# Variants of a minibinder against the uS4 N-terminal domain

A protein surface that mixes hydrocarbon with charge sets a binder two tasks: to cover the nonpolar side chains, and to leave their polar neighbours either paired or in water. The site here was such a surface, a mostly helical patch with leucines, isoleucines and phenylalanine among lysine, arginine, glutamate and glutamine. It belongs to an arthropod small ribosomal subunit protein uS4 N-terminal domain-containing protein.

Target sequence: MVRKLKYHERKLLKKVDFINWEGTNIKEISVMRKYHITRDEYTKYNKLAQQIRKLVEKISALPNDQFRIQCSAELTDRLYTCGIIQTKRLKKCSLITAKSFCRRRLPVLMIQSGMFSAPLSVAVKYVKHGHVRVGPNVVKDPALLVNRNQEDFITWTDKFQEKIADYKDDHDDYVD

Starting minibinder, 72 residues: MTWAELFEEAKRASREVNGAGFPRGFEREYREERARLSGGEQRRLDRRAARDARAMISVARELAAILYTLSN

A model of the two together, with the target as the first chain:
């Protein structure tokens, strides 16, 4: 008959699980805290980054030069357009991480572009409340990844722009 | 799956990723080389061509999946 574990033995085993959990999740926790994302979002970005890095290795190993060059161009062109890489070089795709995708999230670009100076949590809030447009469209999803063609067209809604302007001039004669 | 079926799959996968084109001359060069060979030489060429086609299919499928994910 197998001996039952004592209370202290069970507690020790549980402690080992916590230590291993923290060791495998240090990068995950750091990224999630910095970019205000869920574990599911981090896992999705990390898996995609890994898939891209593995694909780069496979492309590099292709024997047919024409096919290899075409696949490289398709990948680098798309990742460049998405803003994930800054130059159209296959080697740059090998450096992609979960952070690379996090930096393309709408609230992050709002802060990074200098659209306003505030904590990221405020940017996330304003997006969720419908105060931000990308081009002509209001975007309420803070998980939206903004490409290079759209990043210069992130604006406040007309109504919210007026509200921000009012904070600077209390004597402004304003009609709603 | 036969090598011929695998080769047609590689053509389809290449069109999906690279537009309307398959790598120029790949199939023609294979046929021309094979016609100059006999027996064991043909079998070795066929194995190499099948391996190359499988690699191309693998890359094309993974690339298409990634490009789809990046668009959605």
């Amino acid at each position: 008959m197998v001996r039952k574990l004592k209370y202290h033995e069970r507690k020790l085993l549980k402690k080992v699980d916590f230590i291993n959990w923290e060791g495998t999740n240090i990068k995950e926790i750091s990224v999630m805290r910095k970019y205000h994302i869920t574990r599911d979002e981090y896992t999705k970005y990390n898996k995609l980054a890994q898939q891209i890095r593995k694909l780069v290795e496979k492309i590099s190993a292709l024997p047919n030069d024409q096919f290899r060059i075409q696949c490289s161009a398709e990948l680098t062109d798309r990742l460049y357009t998405c803003g994930i890489i800054q130059t159209k070089r296959l080697k740059k795709c090998s450096l992609i991480t979960a952070k690379s995708f996090c930096r393309r999230r709408l609230p992050v670009l709002m802060i990074q572009s200098g659209m306003f100076s505030a904590p990221l949590s405020v940017a996330v809030k304003y997006v969720k409340h419908g105060h931000v447009r990308v081009g002509p469209n209001v975007v309420k999803d803070p998980a939206l990844l903004v490409n290079r063609n759209q990043e210069d067209f992130i604006t406040w809604t007309d109504k919210f722009q007026e509200k921000i302007a009012d904070y600077k001039d209390d004597h402004d004669d304003y009609v709603d | 799956m036969t090598w011929a079926e695998l080769f047609e799959e590689a053509k389809r996968a290449s069109r999906e990723v690279n537009g309307a084109g398959f790598p120029r001359g790949f199939e023609r060069e294979y046929r021309e080389e094979r016609a100059r060979l006999s027996g064991g030489e043909q079998r070795r060429l066929d194995r190499r061509a099948a391996r190359d086609a499988r690699a191309m299919i693998s890359v094309a499928r993974e690339l298409a999946a990634i490009l789809y994910t990046l668009s959605n």

All structures and binding outcomes described here were computed predictions, not measurements. Each variant was made from the running best, initially the starting design, and compared with it.

## W3V+F22I

The computed result for W3V+F22I was tighter binding. Binder position 3, in helix 1, had no lasting contact with either side chain. In helix 2, I22 grazed target Q70 where F22 had made no stable contact, while binder R24 lost its backbone hydrogen bond to target Q66. These contacts hardly explain the gain, and neither change can be credited alone. Both were carried forward.

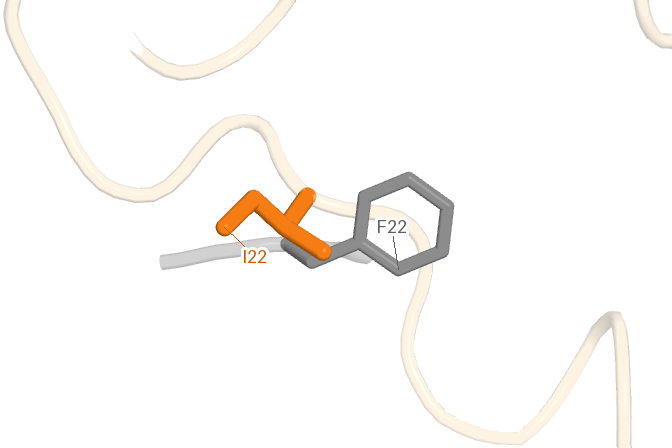
F22I, with the old side chain gray and the new one orange; target residues, blue in close-ups, are too distant to appear here. Only one of the repeated predictions is pictured each time, with dashes for its possible hydrogen bonds; a bond that most other predictions lack is treated as absent in the text.

## P23N+V59M

The predicted grip of the P23N+V59M variant loosened greatly, and it was dropped. Binder P23 had rested against target F67, a contact the polar asparagine did not keep. In helix 3, M59 touched the same target residues as V59: L55, K58, I59, L62, F67 and C71. Lost packing on the aromatic ring, crowding by the longer methionine, or both could have been responsible.

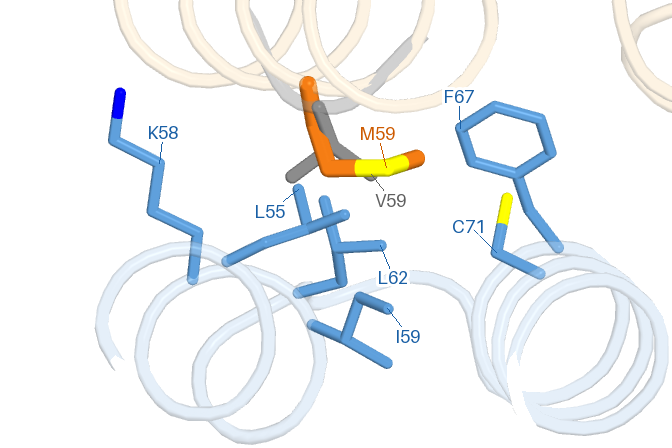
V59M among target L55, K58, I59, L62, F67 and C71.

## A55K+V59I

With A55K+V59I, the binder was modelled as looser than the running best and was set aside. K55 lost alanine's light touch on target L62. I59 kept target K58, L62 and F67 but lost L55, I59 and C71. Binder D52 and S58 also let go of target P63 and K58, respectively. Extra bulk at position 59 may have displaced helix 3, though the lysine could have contributed.

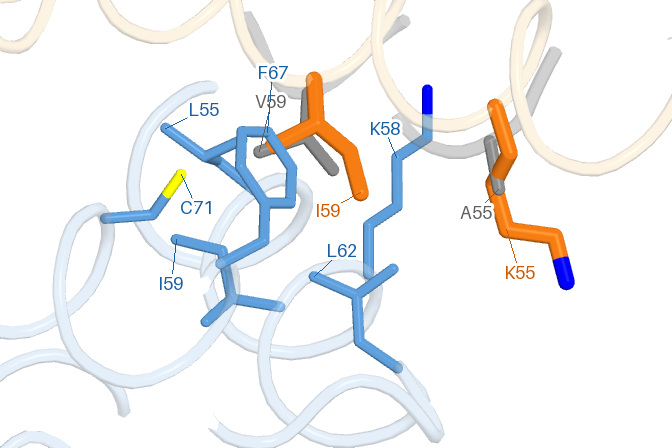
V59I and A55K with target L55, K58, I59, L62, F67 and C71.

## A20N+E62L

Compared with the running best, A20N+E62L produced looser predicted binding and was not kept. Binder E62 had formed a salt bridge with target K58; leucine lay against target K54, L55 and K58 but could pair with neither lysine's charge. N20 lost alanine's marginal contact with target Q70. The missing salt bridge is a plausible cause, although the changes were not separated.

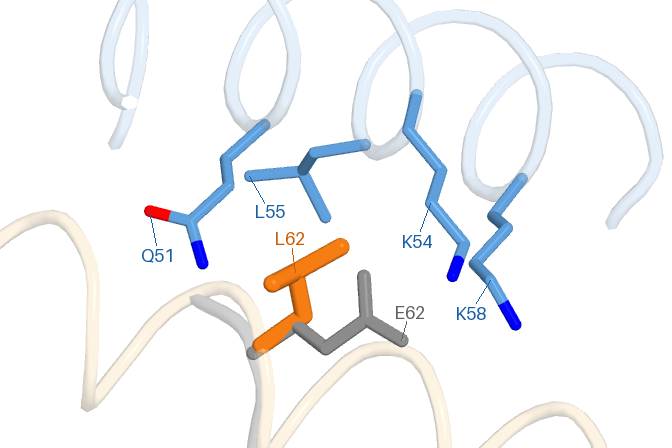
E62L beside target Q51, K54, L55 and K58.

## N18Y

Predicted binding after N18Y remained comparable. This binder loop residue went from brushing target E74 to lying against both Q70 and E74. An aromatic ring on these polar side chains apparently offered little, and N18 stayed.

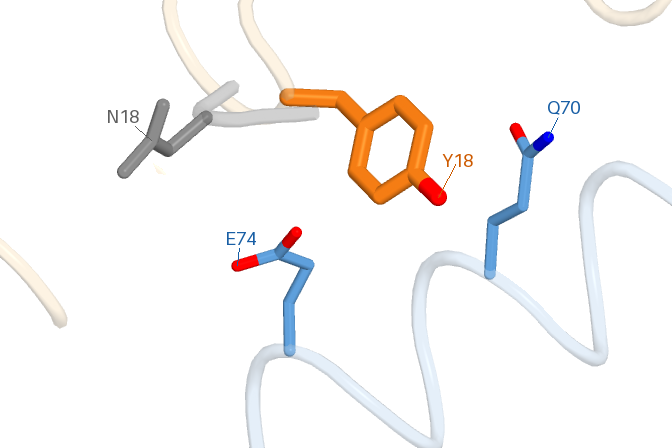
N18Y with target Q70 and E74.

## L67Q

L67Q was binding-neutral in the prediction. Binder L67, late in helix 3, had leaned on target R78 and made a backbone hydrogen bond to it. Glutamine kept the packing but bonded to target E74 instead, perhaps an even exchange. Leucine was retained.

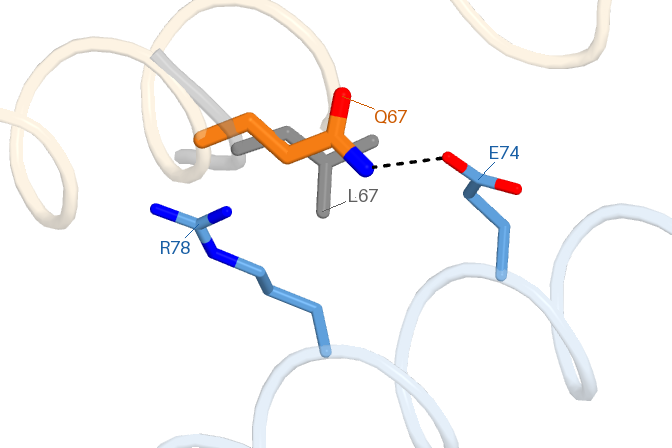
L67Q with target E74 and R78.

## L67M

Computed binding was essentially unaltered by L67M. Methionine preserved both interactions with target R78 and added packing against target E74, as did binder N18. Position 67 thus seemed tolerant of different side chains able to lie along the arginine. The running best stood.

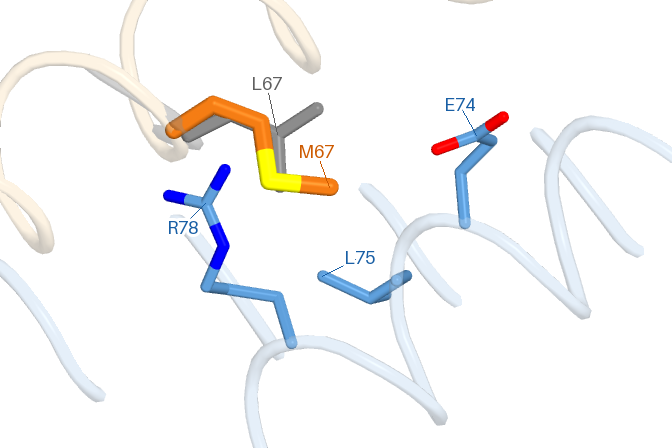
L67M near target E74, L75 and R78.

## G21F

The modelled grip of the G21F variant loosened. Binder G21, in helix 2, had made a backbone hydrogen bond to target Q70, whereas phenylalanine found no lasting contact. Glycine permits close approaches and backbone angles that larger residues resist, which may be why it suited this spot. It was kept.

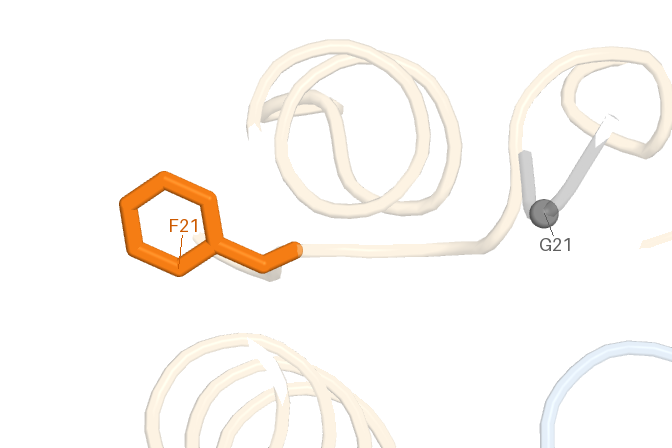
G21F, with the old binder superimposed on the new pose and no target residue near enough to draw.

## S71A

S71A gave a binder predicted to be about as tight as the running best. Removing the hydroxyl at the end of helix 3 removed a hydrogen bond to target R78 and left no persistent contact. Water probably competed well for that bond, making it worth little. The change was not adopted.

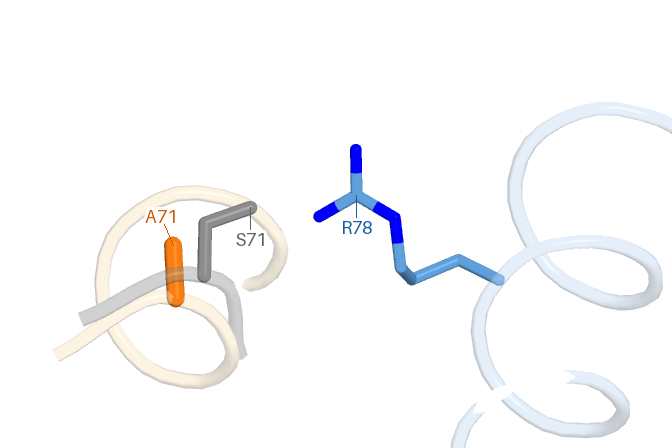
S71A beside target R78.

## A55R+R61K

Against the running best, A55R+R61K produced equivalent predicted binding. R55 only skimmed target A61 and L62, much as alanine had skimmed L62, and binder position 61 engaged the target with neither side chain. The interface had scarcely changed, and neither change was carried forward.

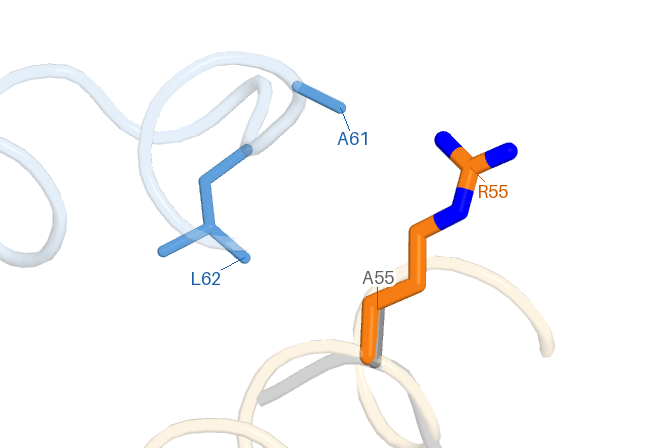
A55R near target A61 and L62.

## F26I

Predicted binding improved after F26I. In helix 2, phenylalanine had only grazed N64 in a target loop, while isoleucine settled against it. Binder I22 also gained packing on target F67, and binder N18 on target E74. The smaller, branched side chain may have let this whole region seat more closely. This variant became the running best.

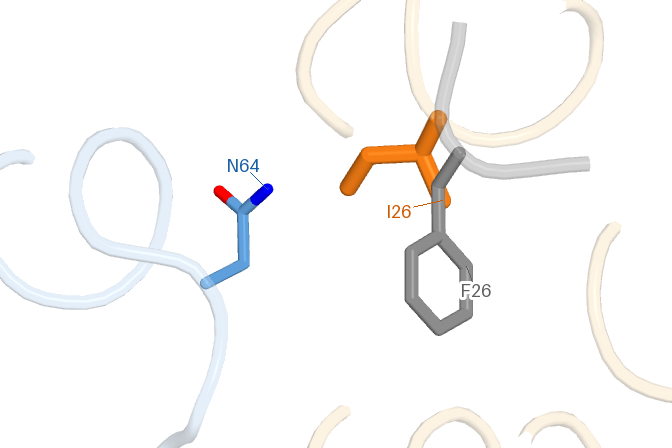
F26I beside target N64.

## S14F+A60V

S14F+A60V was a predicted loss for binding and was discarded. In helix 1, F14 traded serine's hydrogen bond to target Q70 for packing on Q70, C71 and E74. In helix 3, V60 pressed on target F67, which alanine had scarcely reached. Binder I66 gained target L48, but binder N18, G21 and V59 lost contacts with target E74, Q70 and I59, respectively. Added bulk at either position may have disturbed the neighbouring fit.

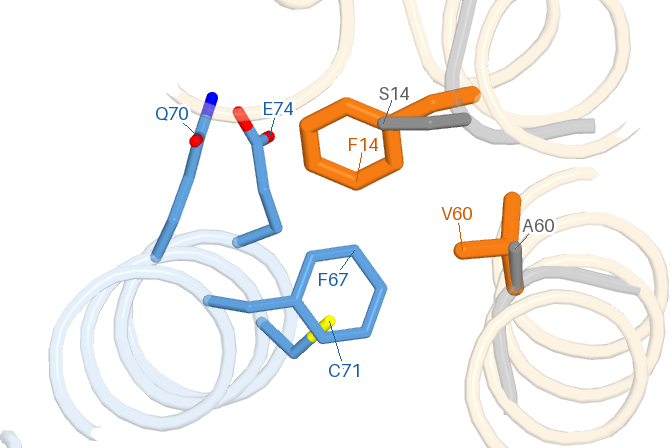
S14F and A60V with target F67, Q70, C71 and E74.

## P23V

For P23V, the computed binding was tighter. Proline had contacted target Q66 and F67, and valine kept only F67, but its neighbours rearranged. Binder I22 picked up target Q66, binder S14 reached F67, and the backbone hydrogen bond to target Q70 passed from binder G21 to V17. Binder V17 and V59 lost packing on target E74 and I59, respectively. Valine plausibly relaxed proline's backbone constraint while keeping hydrocarbon against F67, which asparagine had not done. The change was carried forward.

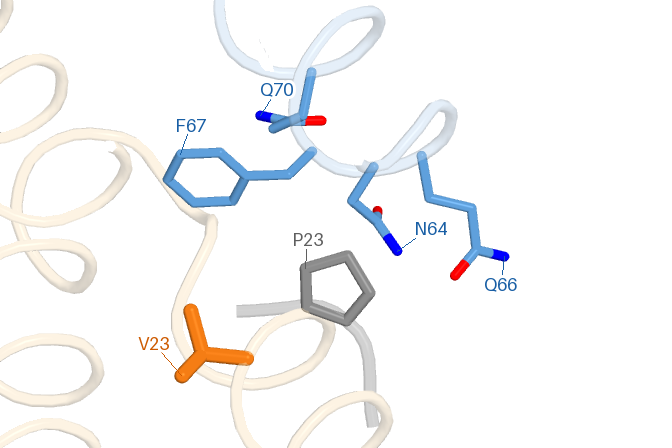
P23V with target N64, Q66, F67 and Q70.

## I26L

The expected grip of the I26L variant neither tightened nor loosened. Both isomers rested on target N64, suggesting that a medium aliphatic side chain mattered more than its branching. I26 stayed.

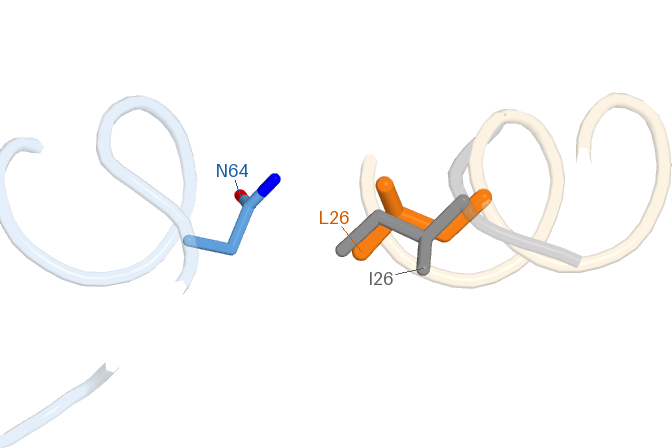
I26L beside target N64.

## A60R

A60R yielded a looser predicted binder than the running best. Arginine lay against target F67 and formed a salt bridge with target E74, and binder V59 and L63 gained packing. However, binder S14 lost F67 and binder N18 lost its hydrogen bond to E74. The long side chain seems to have displaced the existing partners of those residues. Alanine was retained.

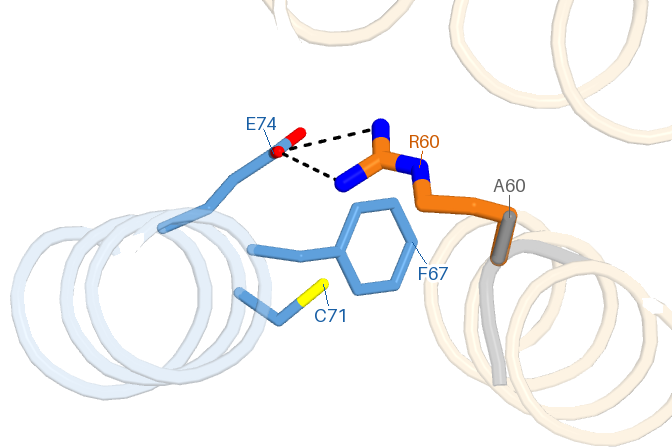
A60R with target F67, C71 and E74.

## A55Y

A55Y produced modelled binding equivalent to that of the running best. Tyrosine spread over target K58, A61 and L62 and hydrogen-bonded to the K58 backbone, where alanine had merely brushed L62. Binder V59 meanwhile lost target C71. Gains and costs may have cancelled, and A55 stayed.

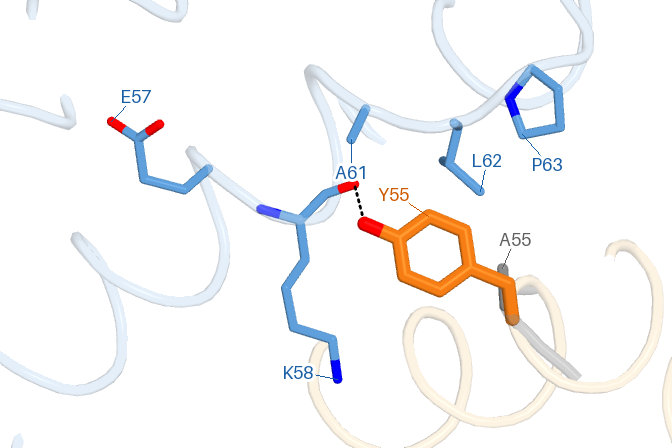
A55Y with target E57, K58, A61, L62 and P63.

## W3V+F22I+P23V+F26I

The best design overall carried these four changes. Its predicted binding was far better than that of the start, and its interface was modelled with confidence.

Final sequence: MTVAELFEEAKRASREVNGAGIVRGIEREYREERARLSGGEQRRLDRRAARDARAMISVARELAAILYTLSN

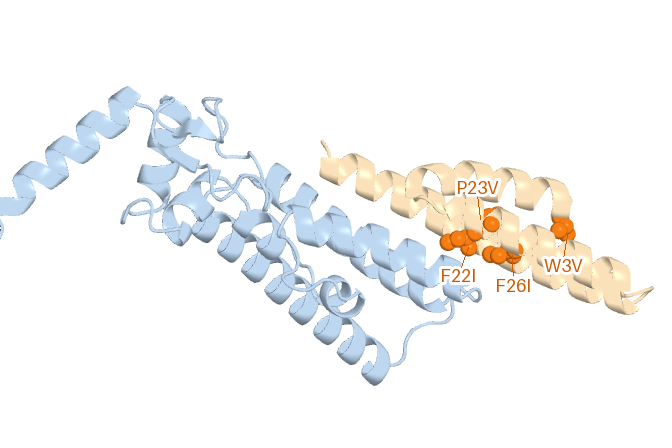
The whole final complex, with the target pale blue, the binder pale orange and side chains that differ from the start as orange spheres.

## What the predictions favor

Helix 3 supplied a nonpolar ridge: binder M56 on target F67, V59 on K58, L62 and C71, L63 on L55, C71 and L75, I66 on Q51, I52 and L55, and L70 on R78 and L79. Of these binder positions only 59 was varied, and both larger replacements fared worse, each alongside another change. Beside the ridge, binder S58 and E62 gave target K58 a hydrogen bond and a countercharge, and keeping the acid looks prudent.

In helix 2, the predictions favor compact aliphatic side chains facing target N64, Q66, F67 and Q70: valine at binder position 23, isoleucine or leucine at 26 and, less certainly, isoleucine at 22. They also favor glycine at 21, alanine at 60 and possibly serine at 14. Binder positions 18, 67 and 71 tolerated the changes tried, and 55 accepted arginine or tyrosine, all without benefit.

The main thing to avoid is extra bulk at the small binder residues facing target F67 and Q70. There, even new packing or a new salt bridge came with the loss of existing contacts and weaker predicted binding.